A nanobody against a Bacillus acyl carrier protein

The starting design is a 118-residue nanobody that sits mainly against a helical face of its target, an acyl carrier protein from Bacillus. Every structure and binding outcome described here is computed, and none is measured.

Target sequence: MEDSLSKAVLDIISSFDGVNIGSEQVDFNKQLINYGVDSITFIKIIVKIENEFKIEIDDSVLNQNSLSTIQNIVKYLKNNVHEGRI

Starting nanobody: QVQLQESGGGLVQAGGSLRLSCAASAAISSFGFVGWYRQAPGKERAAAAAATSGGLAAAADSVKGRFTISRDNAKNTVYLQMNSLKPEDTAVYYCAAVRASGGYTEYWGQGTQVTVSS

Predicted complex (target, then binder):
């Protein structure tokens, strides 16, 4: 069951050049680097997420490498965005 | 409306260093993202280094450990320190920035040439 938050995160991530998530079943637990997300693309993803969801992700969270998978990002947003519908 | 201007490029021998500067016409504290991109002849533009307003910084794997991005909010300037330069680093280097609010609008400089001789 795909929710609107997961779809929004996927759309953001796949919008960047060099990212290859593919059209088949997406593994939300696969490391983003294995989809072509290098460290700079990761920063761009974070900035776009902060802009789209109107949040500021604390750099202690970013420095812990705790947002290294699609699932980790979706979970973080569920816990840190109050509306739940984006 | 935001103007970005790069400087500090030039010719350097392999193993040398350069520091690129990017002066902004708006307060760089208003940017959620600042970055340096490069375009080698016949290649697509690729990111070299980037930083968030919160202090997270990263460099491309090909330059990790050699290039360091920094910013000086008081001078409205973004820097790229480039050490241990290689001929493969020869490219036009562009400064880029995204405002922290008001949508995802990217601003770009005109570029500065870096040439590394062997």
């Amino acid at each position: 069951m795909e929710d609107s938050l997961s779809k929004a995160v996927l759309d953001i991530i796949s919008s960047f050049d060099g990212v290859n998530i593919g059209s088949e079943q997406v593994d939300f637990n696969k490391q983003l680097i294995n989809y072509g997300v290098d460290s700079i693309t990761f920063i761009k993803i974070i900035v776009k997420i902060e802009n789209e969801f109107k949040i500021e992700i604390d750099d202690s969270v970013l420095n812990q490498n705790s947002l290294s998978t699609i699932q980790n990002i979706v979970k973080y947003l569920k816990n840190n965005v109050h509306e739940g519908r984006i | 409306q935001v103007q970005l201007q790069e400087s500090g490029g030039g010719l350097v021998q392999a193993g040398g260093s350069l520091r690129l500067s990017c002066a902004a016409s708006a307060a760089i504290s208003s940017f959620g993202f600042v970055g340096w991109y490069r375009q080698a002849p016949g290649k697509e533009r690729a990111a070299a280094a980037a930083a968030t307003s919160g202090g997270l910084a990263a460099a491309a794997d090909s330059v990790k450990g050699r290039f360091t991005i920094s910013r000086d909010n008081a001078k409205n300037t973004v820097y790229l320190q480039m050490n241990s330069l290689k001929p493969e680093d020869t490219a036009v280097y562009y400064c880029a920035a995204v405002r922290a609010s008001g949508g995802y609008t990217e601003y770009w400089g005109q570029g500065t040439q870096v040439t590394v001789s062997s």

Numbering runs sequentially along each chain, without an antibody numbering scheme. The binder's F33, in CDR1, rests against target I43, K44 and V47. In the framework, Y37 hydrogen-bonds to target K44 and A47 meets target I40. In CDR2, A50 contacts target I40 and I43, L56 lies on target I43 and L62, A58 touches target S39 and I43, and A59 makes a backbone hydrogen bond with target S39. Y104, in CDR3, leans on target F16 and K48.

Each candidate carries one edit to the binder and is compared with the baseline, the best design so far, which begins as the starting design.

1. Q: Which direction does the predicted affinity move with G32S? A: Nowhere; it stays about level. The glycine in CDR1 only grazes target V47, and serine's short side chain makes fuller contact with it. There is evidently room for a small residue, but a polar hydroxyl probably has little to gain beside a valine. The baseline keeps G32.

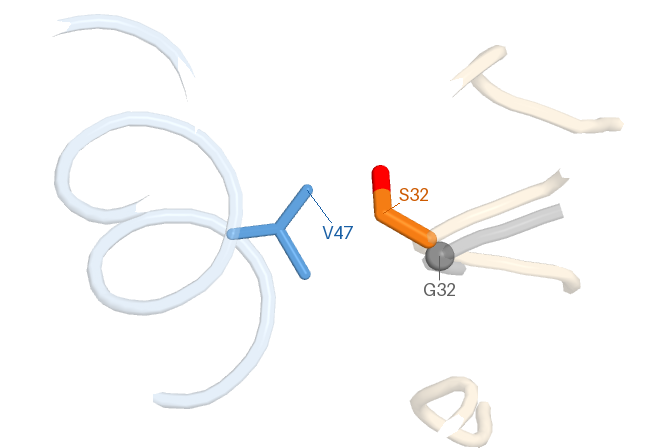
G32S beside target V47, with the old side chain in gray, the new one in orange and target residues in blue, as in all the close-ups. The close-ups each come from a single predicted structure, whose polar contacts are dashed; a bond that most other predictions lack is treated as absent in the text.

2. Q: Can L56V be regarded as beneficial for engaging the target? A: No, it is predicted to be inconsequential. Leucine at this CDR2 position spans target I43 and L62. The shorter valine keeps L62 and exchanges I43 for target D59. It may retain enough nonpolar contact to make the trade roughly even. The edit is not adopted.

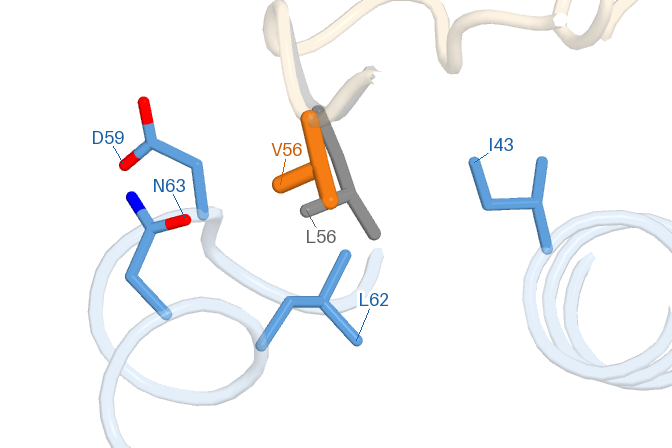
L56V with target I43, D59, L62 and N63.

3. Q: Should L56G be avoided? A: Yes, predicted binding drops. Glycine removes the side chain that covers target I43 and L62, and the candidate has no reliable modelled pose, so its contacts cannot be read. Lost hydrophobic burial is a plausible cause, perhaps along with a more flexible CDR2. L56 stays.

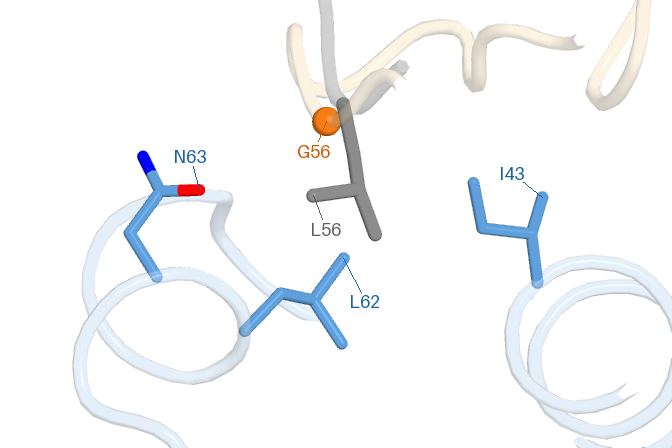
L56G with target I43, L62 and N63.

4. Q: Does L56I strengthen or weaken the modelled complex? A: It does neither to any clear degree. Isoleucine has leucine's size and greasy character, and it meets the same target residues, I43 and L62. The patch appears indifferent to where the side chain branches. The baseline is unchanged.

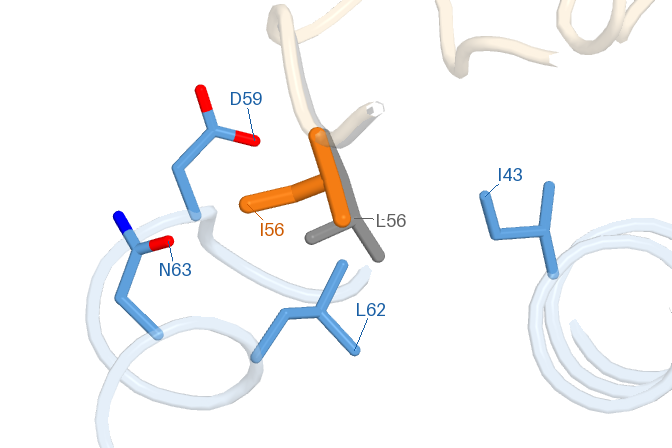
L56I with target I43, D59, L62 and N63.

5. Q: Rate L56M: is it predicted to help, hurt or be neutral? A: Neutral. Methionine preserves leucine's contacts with target I43 and L62 and extends to target F42. The added contact brings no clear return, possibly because holding a flexible chain in place offsets it. Leucine is retained.

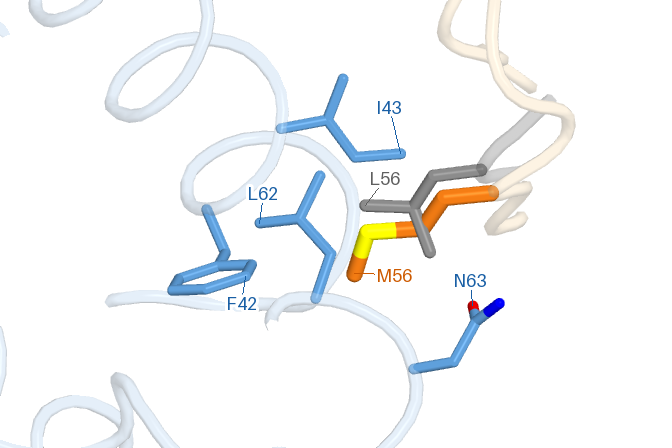
L56M with target F42, I43, L62 and N63.

6. Q: In the computational model, does Y104E tighten or loosen the complex? A: Neither; it is about the same. The CDR3 tyrosine lies against target F16 and K48. Glutamate gives up that packing and forms a salt bridge with K48, but also brings its negative charge near target E52. Elsewhere, binder L56 picks up target F42, while binder A50 loses target I40. The gains and losses seem to cancel, and Y104 remains.

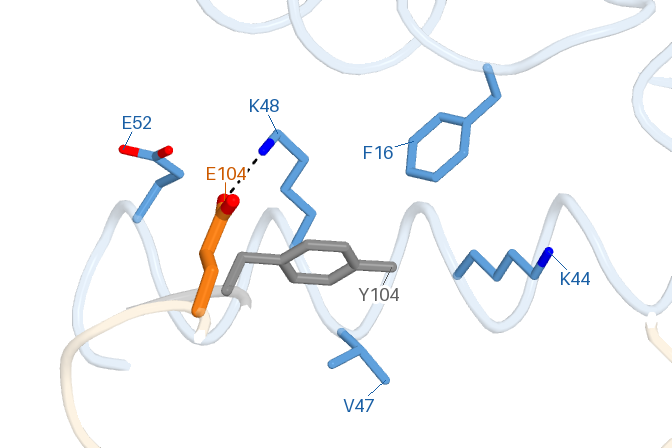
Y104E with target F16, K44, V47, K48 and E52.

7. Q: Which way does the computed affinity go with G103E? A: It stays essentially put. This CDR3 glycine just brushes target N51, and glutamate finds no lasting partner on the target. The charged side chain presumably faces solvent, where it neither contributes nor interferes. The edit is not carried forward.

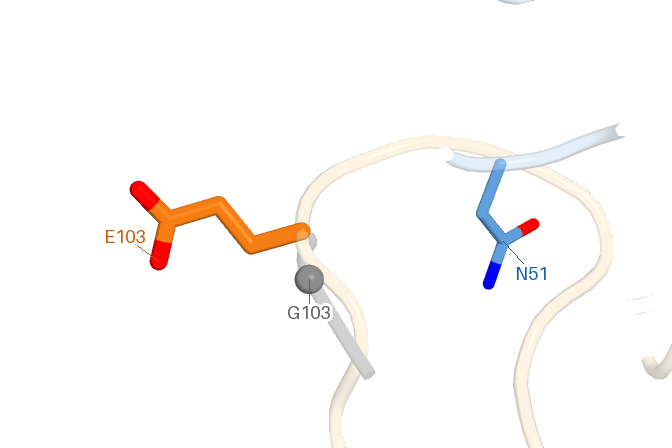
G103E with target N51.

8. Q: Is S101G beneficial for engaging the target? A: Yes, the predicted benefit is large. Serine at this CDR3 position has only a glancing contact with target N51, whereas glycine makes a backbone hydrogen bond with it. Binder R99 and G102 also gain backbone hydrogen bonds with N51, and binder Y104 now reaches target V47. Glycine permits backbone angles that other residues disfavor, so the likely explanation is that the loop can settle around the asparagine, whose amide can both donate and accept hydrogen bonds. S101G enters the baseline.

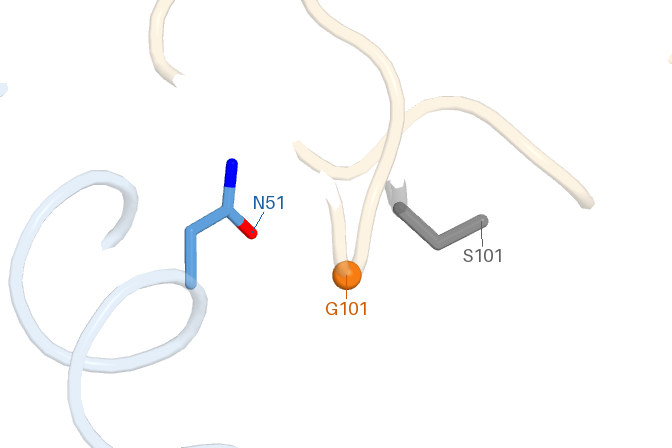
S101G with target N51.

9. Q: Should R99K be avoided? A: Not necessarily; it is neutral in the prediction. Arginine and lysine at this CDR3 position both make the backbone hydrogen bond with target N51. That bond does not use the binder's side chain, and the positive charge is conserved, which probably explains the tolerance. The baseline keeps R99.

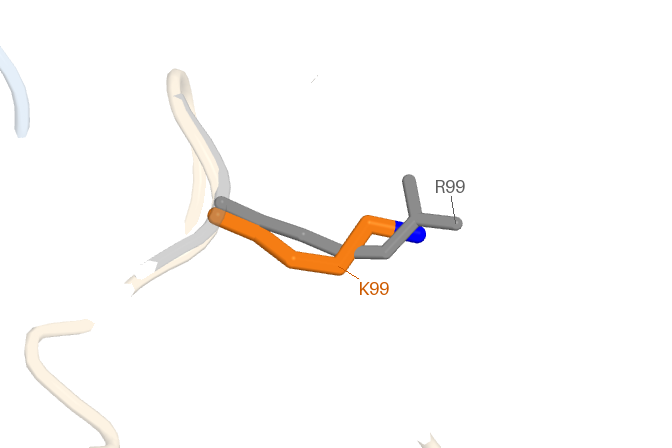
R99K, with no target residue close enough to be drawn.

10. Q: Does F33S strengthen or weaken the predicted complex? A: It weakens it severely. The CDR1 phenylalanine covers target I43, K44 and V47 in the middle of the helical face. With serine, the model cannot place the nanobody with confidence. A small polar side chain would leave that largely nonpolar surface uncovered, which suggests that the ring is a central anchor. F33 stays.

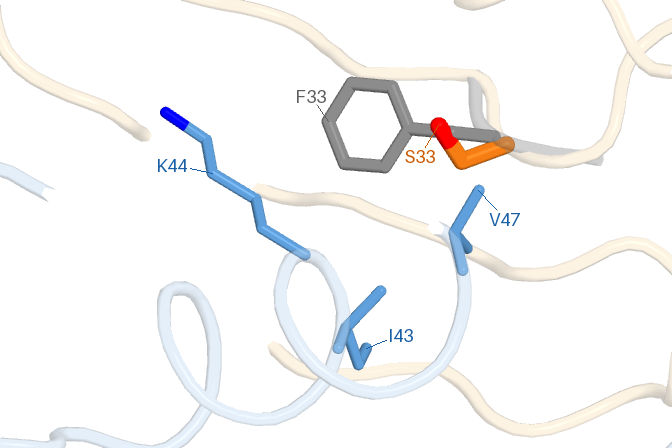
F33S laid onto the earlier design's pose, with target I43, K44 and V47.

11. Q: Rate L56G, now on the baseline containing S101G: helps, hurts or neutral? A: It hurts predicted binding. Where leucine sits against target I43 and L62, glycine only skims target I43 and D59. The result agrees with candidate 3 and suggests that the added CDR3 hydrogen bonds do not replace hydrophobic cover from CDR2. The edit is dropped.

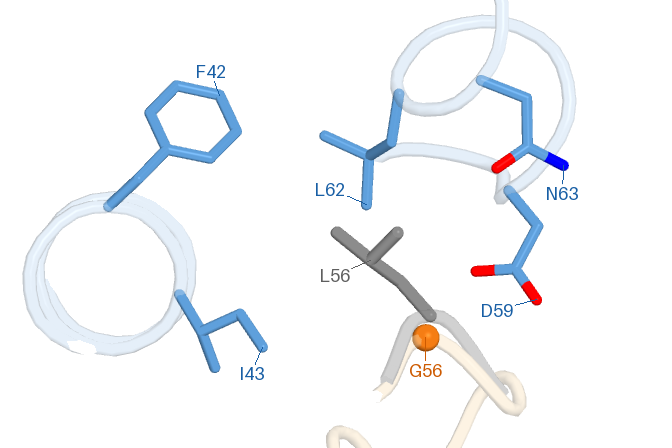
L56G with target F42, I43, D59, L62 and N63.

12. Q: Does S53P tighten or loosen the modelled complex? A: It loosens the complex. Neither serine nor proline at this CDR2 position holds a steady contact with the target, but nearby binder A50 loses its contact with target I43. Proline restricts the backbone and lacks an amide hydrogen, so it may bend the loop away from a useful shape. S53 is retained.

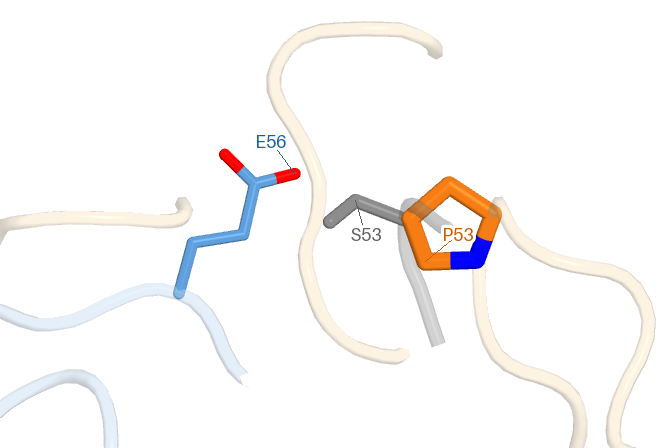
S53P with target E56.

13. Q: Which direction does the predicted affinity move with E106L? A: Sharply downward. The CDR3 glutamate makes only marginal contact with target K44, and the leucine candidate has no dependable pose. So faint a contact does not explain so large a loss. The negative charge may complement the lysine at a distance, or the glutamate may support the shape of CDR3, but both ideas are conjecture. E106 stays.

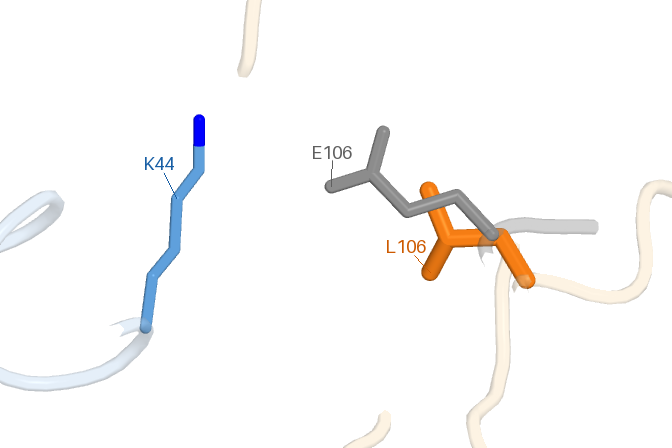
E106L with target K44.

14. Q: Can L56Y be regarded as beneficial? A: Yes, it improves predicted binding. Tyrosine keeps leucine's contacts with target I43 and L62 and adds target F42 and N63. Methionine also reaches F42, on the earlier baseline, without a clear gain, so touching that residue is unlikely to be the whole reason. A broad, rigid ring with a polar tip may better suit a hydrophobic patch edged by an asparagine. L56Y joins S101G in the baseline.

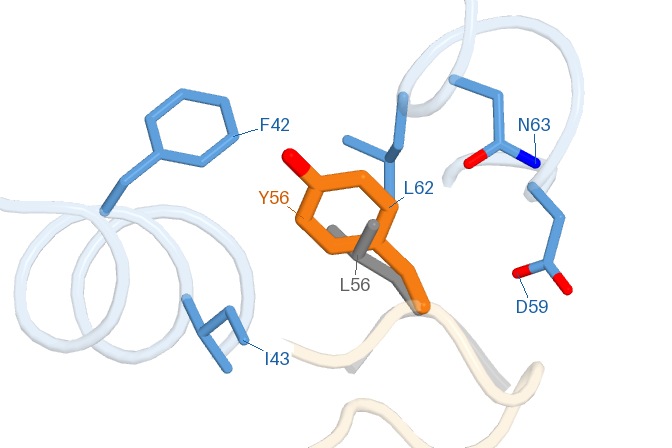
L56Y with target F42, I43, D59, L62 and N63.

15. Q: Should Y104W be avoided? A: No, it boosts predicted binding. In the baseline, this CDR3 tyrosine contacts target F16, V47 and K48. Tryptophan holds all three and adds target K44. Its larger ring system probably buries more of the nonpolar surface, including the hydrocarbon stems of the two lysines. Enlarging the ring thus brings a gain that the salt bridge in candidate 6 does not. Y104W is carried forward.

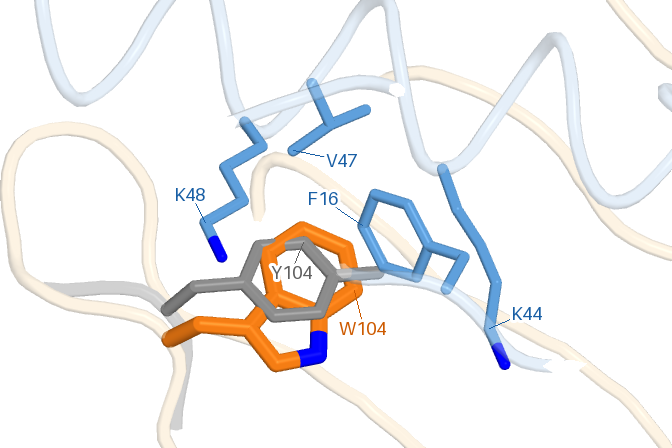
Y104W with target F16, K44, V47 and K48.

16. Q: Does Y56L strengthen or weaken the computed complex? A: It weakens it. The return to leucine keeps target I43 and L62 but gives up target F42 and N63. Binder T52 gains contact with target I43, and binder G103 gains a backbone hydrogen bond with target N51, yet these apparently fail to compensate. Tyrosine's advantage therefore holds with W104 present, and Y56 stays.

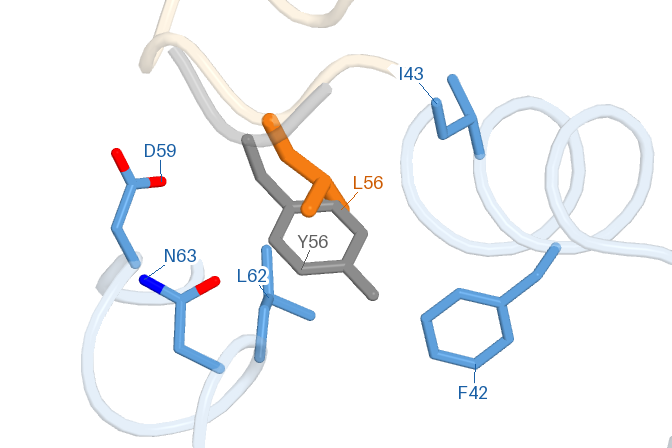
Y56L with target F42, I43, D59, L62 and N63.

17. Q: Rate G32Y: does it help, hurt or leave predicted binding alone? A: It hurts badly. Glycine hardly meets target V47, while tyrosine presses against both V47 and target N51. At the same time, binder R99 and G102 lose their backbone hydrogen bonds with N51, and binder G101 loses one that it makes with target K54 in the baseline. Since serine is tolerated in candidate 1, bulk is the likely problem: the CDR1 ring seems to crowd CDR3 out of place. The edit is rejected.

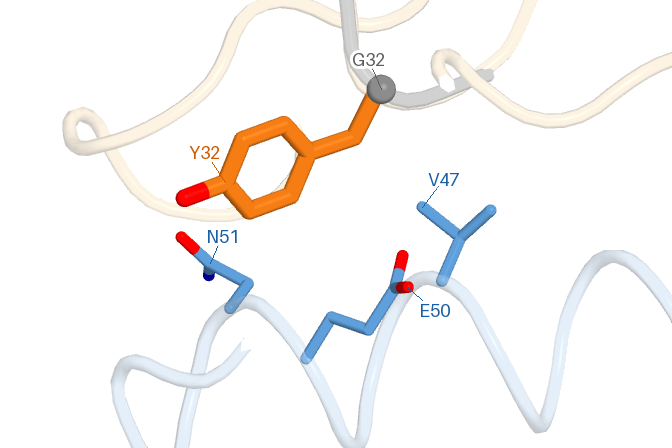
G32Y with target V47, E50 and N51.

The best design overall is candidate 15, which carries L56Y/S101G/Y104W. It is predicted to bind far better than the starting design, and its interface is modelled with confidence.

Final nanobody: QVQLQESGGGLVQAGGSLRLSCAASAAISSFGFVGWYRQAPGKERAAAAAATSGGYAAAADSVKGRFTISRDNAKNTVYLQMNSLKPEDTAVYYCAAVRAGGGWTEYWGQGTQVTVSS

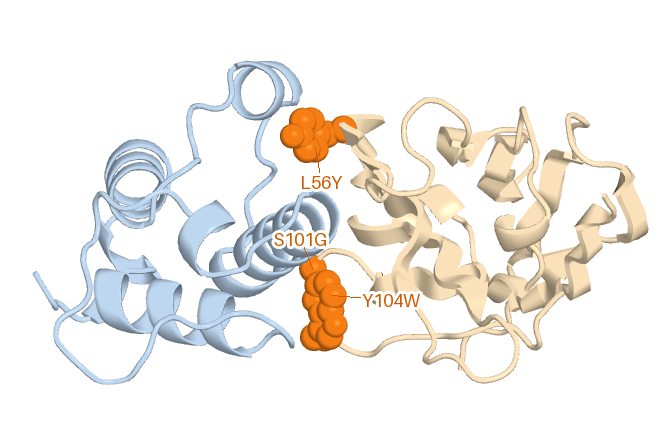
The whole final complex, with the target in pale blue, the binder in pale orange and the side chains that differ from the start as orange spheres.

For this target, the predictions favor aromatic side chains at three binder positions. F33 covers target I43, K44 and V47; Y56 spreads across target F42, I43, L62 and N63; and W104 lies on target F16, K44, V47 and K48. Aliphatic residues are serviceable at position 56, though tyrosine is preferred. Around these anchors, the binder's Y37 hydrogen-bonds to target K44, and its alanines at 47, 50 and 58 sit against target S39, I40 and I43, although none of these positions is varied here.

At target N51, the predictions favor a close approach by the CDR3 backbone. Glycine at binder position 101 appears to let R99, G101 and G102 all hydrogen-bond with that asparagine, with G101 also reaching target K54. Position 99 accepts either arginine or lysine, and position 32 is best kept small.

The predictions argue against stripping the side chain from binder position 56, shrinking F33 to serine, placing a bulky ring at 32, putting proline at 53 or replacing E106 with leucine. Glutamate at 103 or 104 offers no clear gain. An added contact appears most useful when it extends nonpolar cover and leaves the hydrogen bonds around target N51 intact.